# A nanobody against a colicin D immunity domain protein

The surface covered by this nanobody was mostly helical, with acidic side chains set among aromatic and aliphatic ones and a loop bearing histidine and arginine at one edge. It belonged to a colicin D immunity protein domain-containing protein from Actinomycetes. All structures and binding effects described here came from computation, not from measurement.

Target sequence: MSVLERYRSLLCEEYGEELTTRIFDDPAFLNFVAEMHELEGGELDGVACEVAFHLVEHLDDNPGDSANDAYAELRRRLHPRGSA

Starting nanobody: EVQLVESGGGLVQAGGSLRLSCVASGIDIEDERMAWYRQPPGNERDWVATIHRDRTLYADSVKGRFTVSRDNAKNTLYLQMNSLEPEDTATYYCWDLYERIWGQGTLVTVSS

This is the structural model for those sequences.
Amino acid sequence: MSVLERYRSLLCEEYGEELTTRIFDDPAFLNFVAEMHELEGGELDGVACEVAFHLVEHLDDNPGDSANDAYAELRRRLHPRGSA
Amino acid sequence: EVQLVESGGGLVQAGGSLRLSCVASGIDIEDERMAWYRQPPGNERDWVATIHRDRTLYADSVKGRFTVSRDNAKNTLYLQMNSLEPEDTATYYCWDLYERIWGQGTLVTVSS
């Protein structure tokens, strides 16, 4: 079982299948993770896991929000790079 | 400059305990999404635990044995490791998602 599959299972257990599936089965999820990975480097599965946790947590805290709202919120949380 | 610096690694016998520290500078960790990862010798970096505000999540392999916590006054993230097994041998890394940075790592060796 891949790291991402293990993480999906843990998020399903913690937040329920519906919220988790909404993120993991969203066609835009992998594209968003790839974008984050290009910005950060490092291991793709690690980036994907932390991004997924953030997004699922956001939907749990904000039941009316879409996956796209969660992506936008994460983008706003990211600290600027290269300031000064 | 933002930095994460891990410490507390070392050699410990199976069944023992160890507490790792990750001291942050250049940012306030209170609202950060932070995690511990580990990289066993010759293997990929693997997720251990994540903390954000009052929410925590643990990998099944460490659940019940490891506890992530933080001390906002000291700007430090902790990983308390109990009932250590040889399979816990790895370099442990601190990670901040919003800053997108890793620490340099601290080596934990668990002998049988």

Numbering runs sequentially along each chain and follows no antibody scheme. Edits were always to the binder, and each mutant was built on and compared with the baseline, the best design up to that point.

## T50P/R100L

T50 in the binder's CDR2 hydrogen-bonded to target E50 and lay against F53. R100 in CDR3 touched target E40 and L78 and hydrogen-bonded to H79 and R81, close to the latter's like charge. When assessed, the mutant was predicted to outperform the starting design, and it became the baseline.

P50 contacted target Y7, E50 and F53, while L100 met M36 and E40. Relief of charge repulsion and added nonpolar contact may have outweighed the lost hydrogen bonds, though neither edit was tested alone.

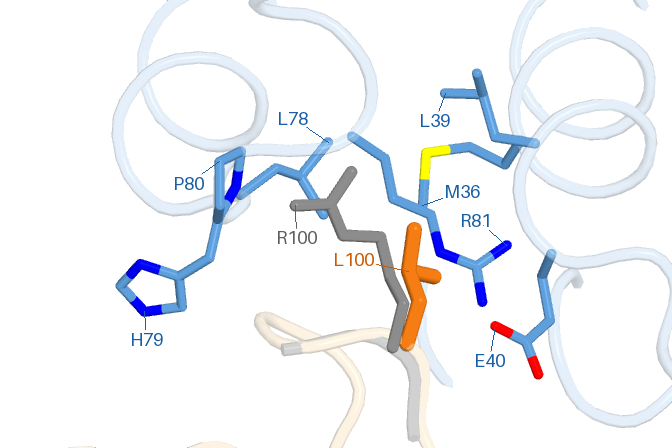
R100L near target M36, E40 and R81, with the old side chain gray, the new one orange and target residues blue. Dashes in these pictures mark polar contacts in a single prediction; the text follows the consensus of the predictions, so the two can differ.

## R55S/L97D

In the new baseline, binder R55 (CDR2) formed a salt bridge with target E14, hydrogen-bonded to Y15 and touched F53. Binder L97 (CDR3) rested against target E50 and V51. The edits likely made a far looser binder and were dropped.

No reliable pose emerged. Serine may have been too short to replace arginine, and aspartate would have brought negative charge up to target E50.

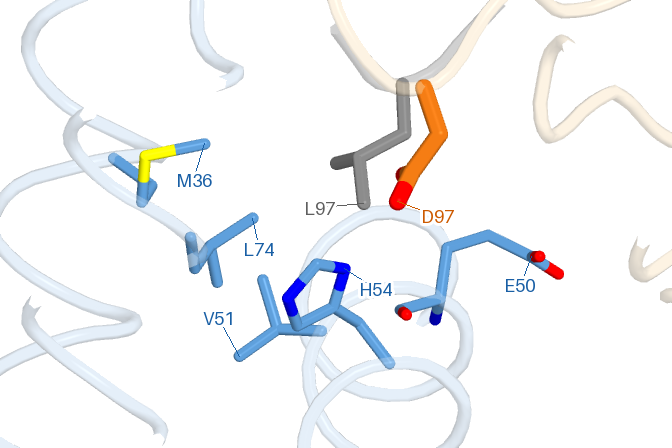
L97D laid onto the baseline pose, near target E50, V51 and H54.

## R55Y

Here binder R55, the partner of target E14, Y15 and F53, was changed alone. Binding-wise, the mutant was predicted to be severely impaired, so arginine stayed.

The complex could not be modelled with confidence. Tyrosine offered a ring for the aromatic neighbours but no positive charge for this acidic patch, a plausible cause.

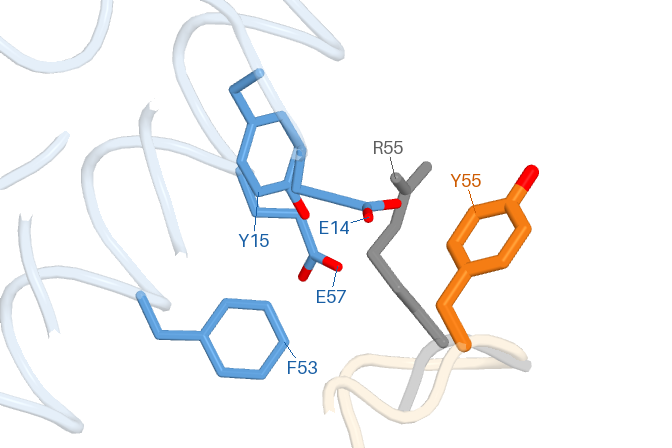
R55Y laid onto the baseline pose, near target E14, Y15, F53 and E57.

## R55W

Tryptophan next replaced the same arginine beside target E14, Y15 and F53. This mutant was expected to bind far less tightly than the baseline and was set aside.

Its placement was also uncertain. A larger ring apparently could not substitute for a flexible, charged side chain.

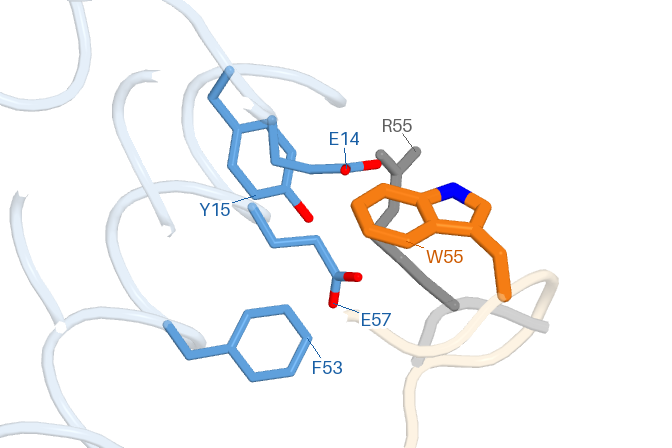
R55W laid onto the baseline pose, near target E14, Y15, F53 and E57.

## R55K/Y98R

Lysine kept the charge that binder R55 presented to target E14. Binder Y98 in CDR3 hydrogen-bonded to target H54, lay against L74 and R77, and paired backbone to backbone with H79. The probable effect on binding was a large impairment, and neither edit was kept.

No dependable pose was found. R98 would have faced the like charge of target R77, so this mutant could not show whether lysine alone sufficed at 55.

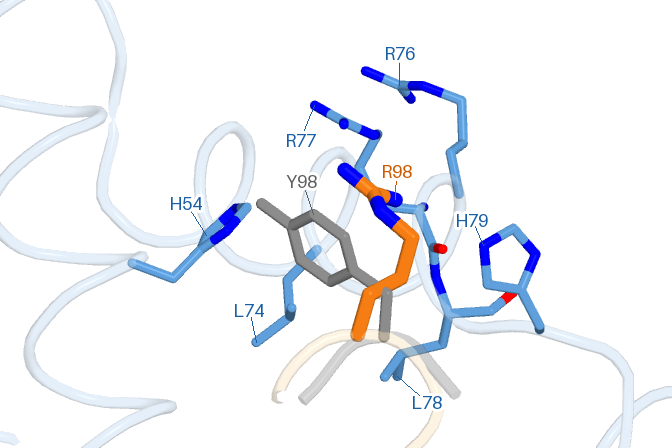
Y98R laid onto the baseline pose, near target H54, L74 and R77.

## R55P/L57K

Both edits fell in CDR2, where R55 engaged target E14 and Y15, and L57 touched target L10, E14 and F53. The mutant was predicted to underperform the baseline by a wide margin and was discarded.

Its binding mode was unresolved. Proline removed the salt bridge and may have distorted the loop, while lysine brought charge to a partly hydrophobic patch.

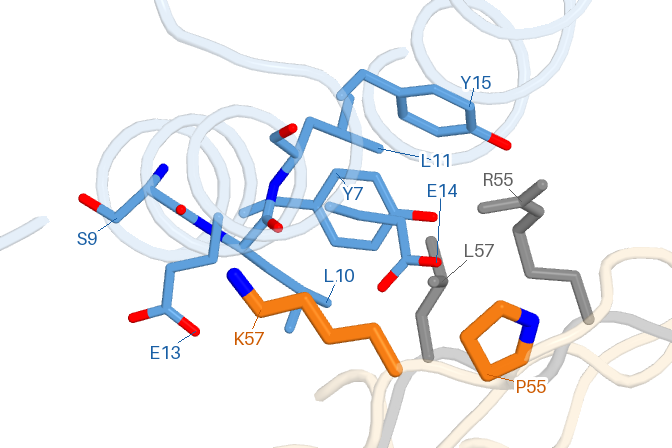
R55P/L57K laid onto the baseline pose, near target L10, E14 and Y15.

## A35Y/P50Y

Binder A35 in CDR1 only grazed target E50, and binder P50 sat against target Y7, E50 and F53. The two tyrosines likely made the binder much looser, leaving the baseline in place.

No trustworthy complex resulted. Two large rings replacing small side chains may have overfilled the space around target E50.

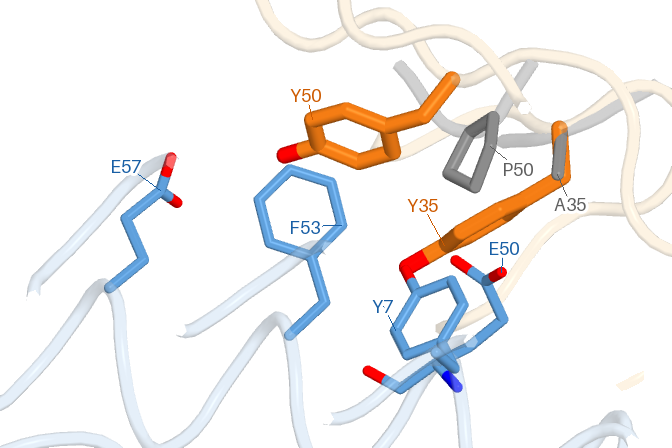
A35Y/P50Y laid onto the baseline pose, near target Y7, E50 and F53.

## Y98E/L100A

In CDR3, Y98 contacted target H54, L74, R77 and H79, and L100 touched target M36 and E40. Predicted binding was greatly impaired, and the pair was rejected.

E98 formed a salt bridge with target R77 but lost tyrosine's other contacts, and A100 reached only E40. Binder R55 also exchanged target E14 for E57 and D60. The new charge pairs apparently did not repay the lost packing.

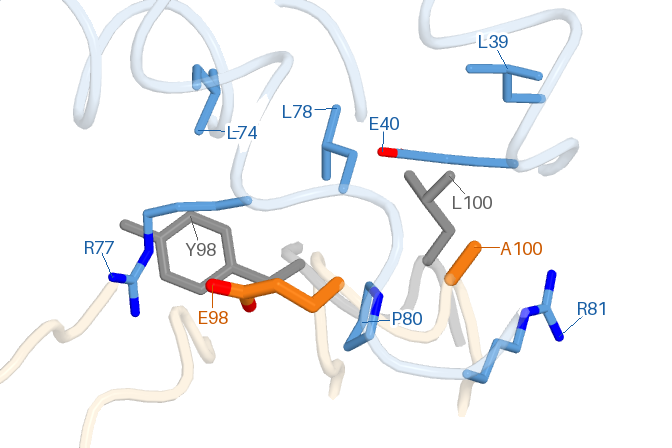
Y98E/L100A near target E40, L74 and R77.

## L57F

Binder L57 lay against target L10, E14 and F53. With phenylalanine there, the mutant was expected to bind more tightly than the baseline, which it replaced.

F57 kept those neighbours and added target Y15, suggesting that the ring filled this partly aromatic patch more completely. Binder R55 gave up its salt bridge with target E14 for one with D61, and framework W47 gained a hydrogen bond to the backbone of target V3.

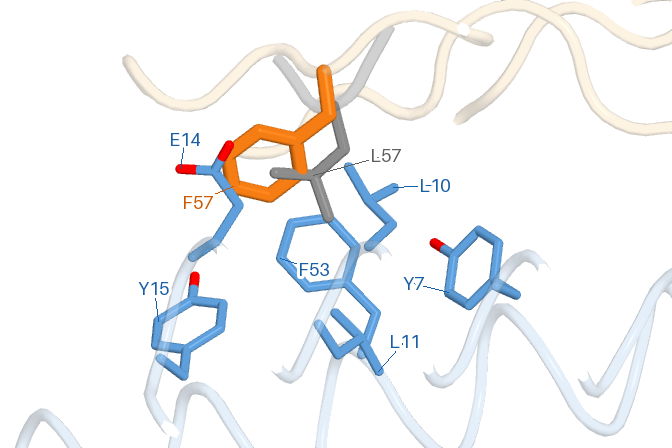
L57F among target L10, E14, Y15 and F53.

## R33K/Y98H

Binder R33 in CDR1 lay across target F53 and H54 and formed a salt bridge with E57. Binder Y98 still contacted target H54, L74, R77 and H79. A large impairment was the probable result, and the baseline stood.

The mutant had no credible pose. Although both edits looked conservative, each shortened a side chain touching target H54, and either could have been responsible.

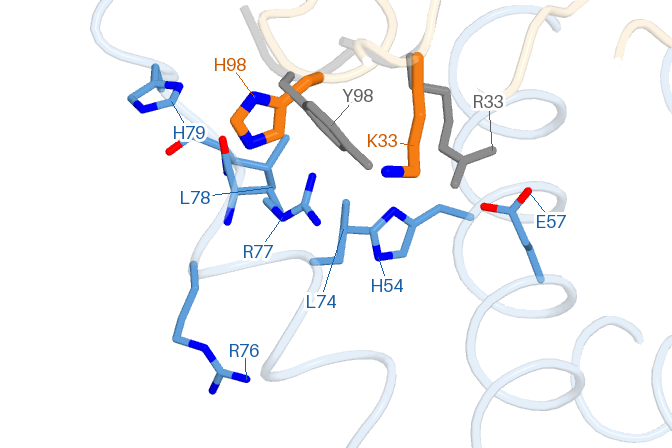
R33K/Y98H laid onto the baseline pose, near target H54, E57 and R77.

## W95K/E99N

In CDR3, W95 rested on target V47 and E50, while E99 hydrogen-bonded to target H79. On assessment, predicted binding fell far below the baseline, and both edits were dropped.

The binder could not be placed reliably. Lysine might have suited the nearby acids, but it probably could not replace tryptophan's broad surface. The share due to E99N was unknown.

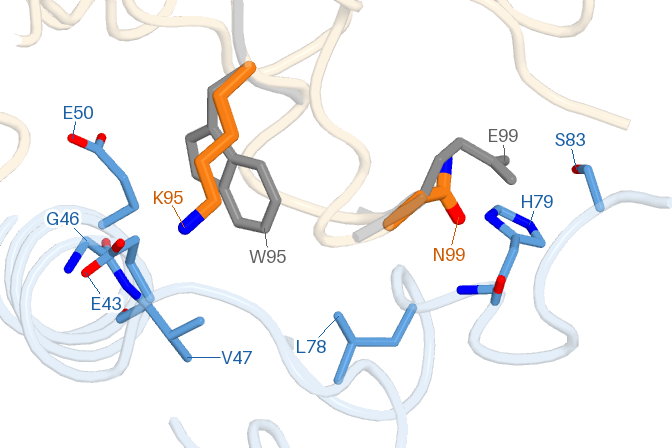
W95K/E99N laid onto the baseline pose, near target V47, E50 and H79.

## L97T/Y98E

Binder L97 touched target E50 and V51, and its neighbour Y98 spanned target H54, L74 and R77. These edits likely gave a far looser binder and were not retained.

The pose was too uncertain to interpret. Both replacements were smaller and more polar, so CDR3 plausibly lost nonpolar contact it needed.

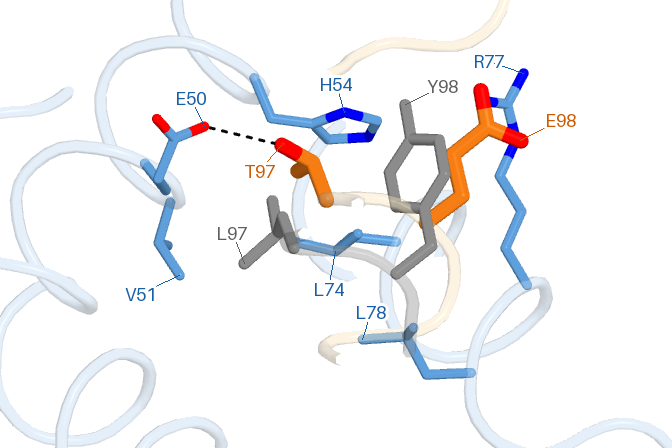
L97T/Y98E near target E50, V51, H54 and R77.

## R33L/E99A

Binder R33 paired with target E57 and touched F53 and H54, while binder E99 hydrogen-bonded to target H79. Binding-wise, the mutant was predicted to be improved, and it became the baseline.

L33 lay against target E50, F53 and H54, and the backbone of A99 hydrogen-bonded to target R81. Binder I27 and E32 now engaged target H79, though binder Y98 lost touch with L74. Closer packing may have compensated for the missing salt bridge, but the credit could not be divided between the edits.

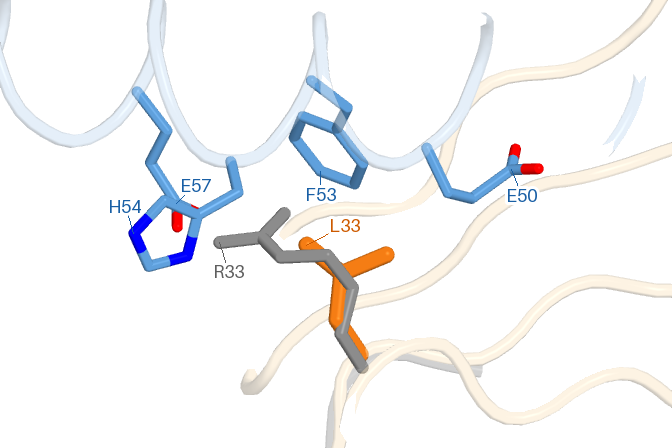
R33L beside target E50, F53, H54 and E57.

## Y98D

Binder Y98 now hydrogen-bonded to target H54, leaned on R77 and paired with the H79 backbone. The aspartate mutant was expected to bind much less tightly than the baseline, so tyrosine remained.

D98 formed a salt bridge with target R77 and kept the backbone bond, but it lost H54. The pose shifted, pulling binder I27 and E32 off target H79. This single edit suggested that tyrosine's reach and shape mattered more than charge complementarity.

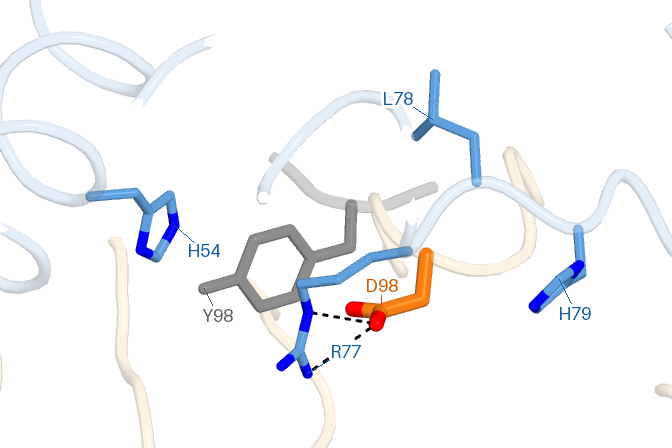
Y98D near target H54, R77 and H79.

## F57M/Y98R

Binder F57 contacted target L10, E14, Y15 and F53, and binder Y98 bridged target H54 and R77. The forecast for binding was a probable large impairment, and the baseline was unchanged.

No convincing pose was obtained. Aromatic rings were removed from two separate patches, and arginine again risked repulsion from target R77.

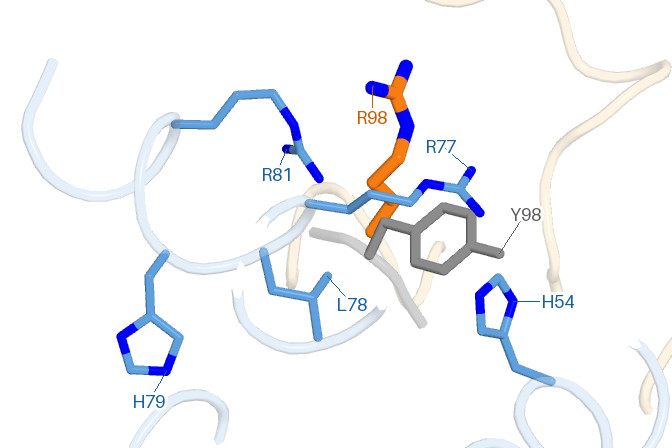
Y98R near target H54, R77 and H79.

## L33K/A35N

In CDR1, L33 touched target E50, F53 and H54, and A35 also lay against target E50. The mutant was predicted to underperform the baseline greatly and was not adopted.

K33 formed a salt bridge with target E57 but lost E50 and F53, while N35 hydrogen-bonded to target E50. Binder R55 lost its own salt bridge with E57. The new polar bonds may have come at the cost of packing and of an existing charge pair.

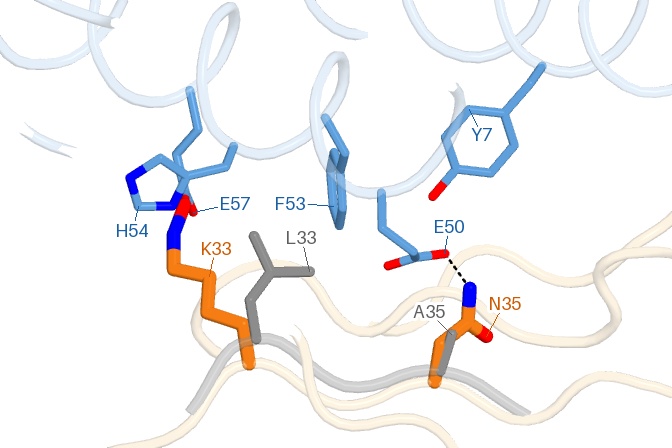
L33K/A35N near target E50, F53, H54 and E57.

## The resulting design

The best design carried R33L, T50P, L57F, E99A and R100L. It was predicted to bind far better than the starting nanobody, with a confidently modelled interface.

Final sequence: EVQLVESGGGLVQAGGSLRLSCVASGIDIEDELMAWYRQPPGNERDWVAPIHRDRTFYADSVKGRFTVSRDNAKNTLYLQMNSLEPEDTATYYCWDLYALIWGQGTLVTVSS

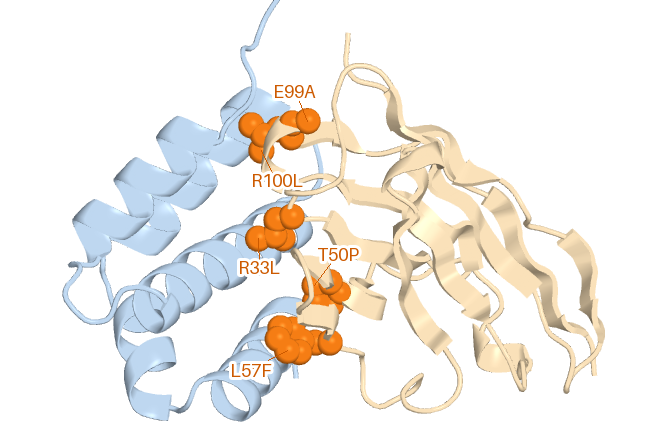
The whole final complex, with the target pale blue, the binder pale orange and side chains differing from the start as orange spheres.

## What this target wants from a binder

The predictions favored nonpolar packing across this surface, despite its many acids. Binder L33, A35, P50, W95 and L97 covered the centre around target E50 and F53, where framework Y37 and W95 supplied hydrogen bonds to E50. Phenylalanine at 57 suited the patch around target L10 and Y15, next to framework W47, and leucine at 100 fitted among target M36, L39 and L78. Of the retained edits, only L57F was tested alone.

The predictions also favored keeping arginine at 55, finally paired with target E57 and D61, and tyrosine at 98, between target H54 and R77. Every mutant that changed either fared far worse, including the single edits. Binder I27 and E32 held target H79 at the loop edge.

The computed results argued against trading a well-seated ring or leucine for a salt bridge. With less certainty, because the edits came in pairs, they also discouraged bulky rings at 35 and 50, polar residues at 95 and 97, and positive charge facing target R77 or R81.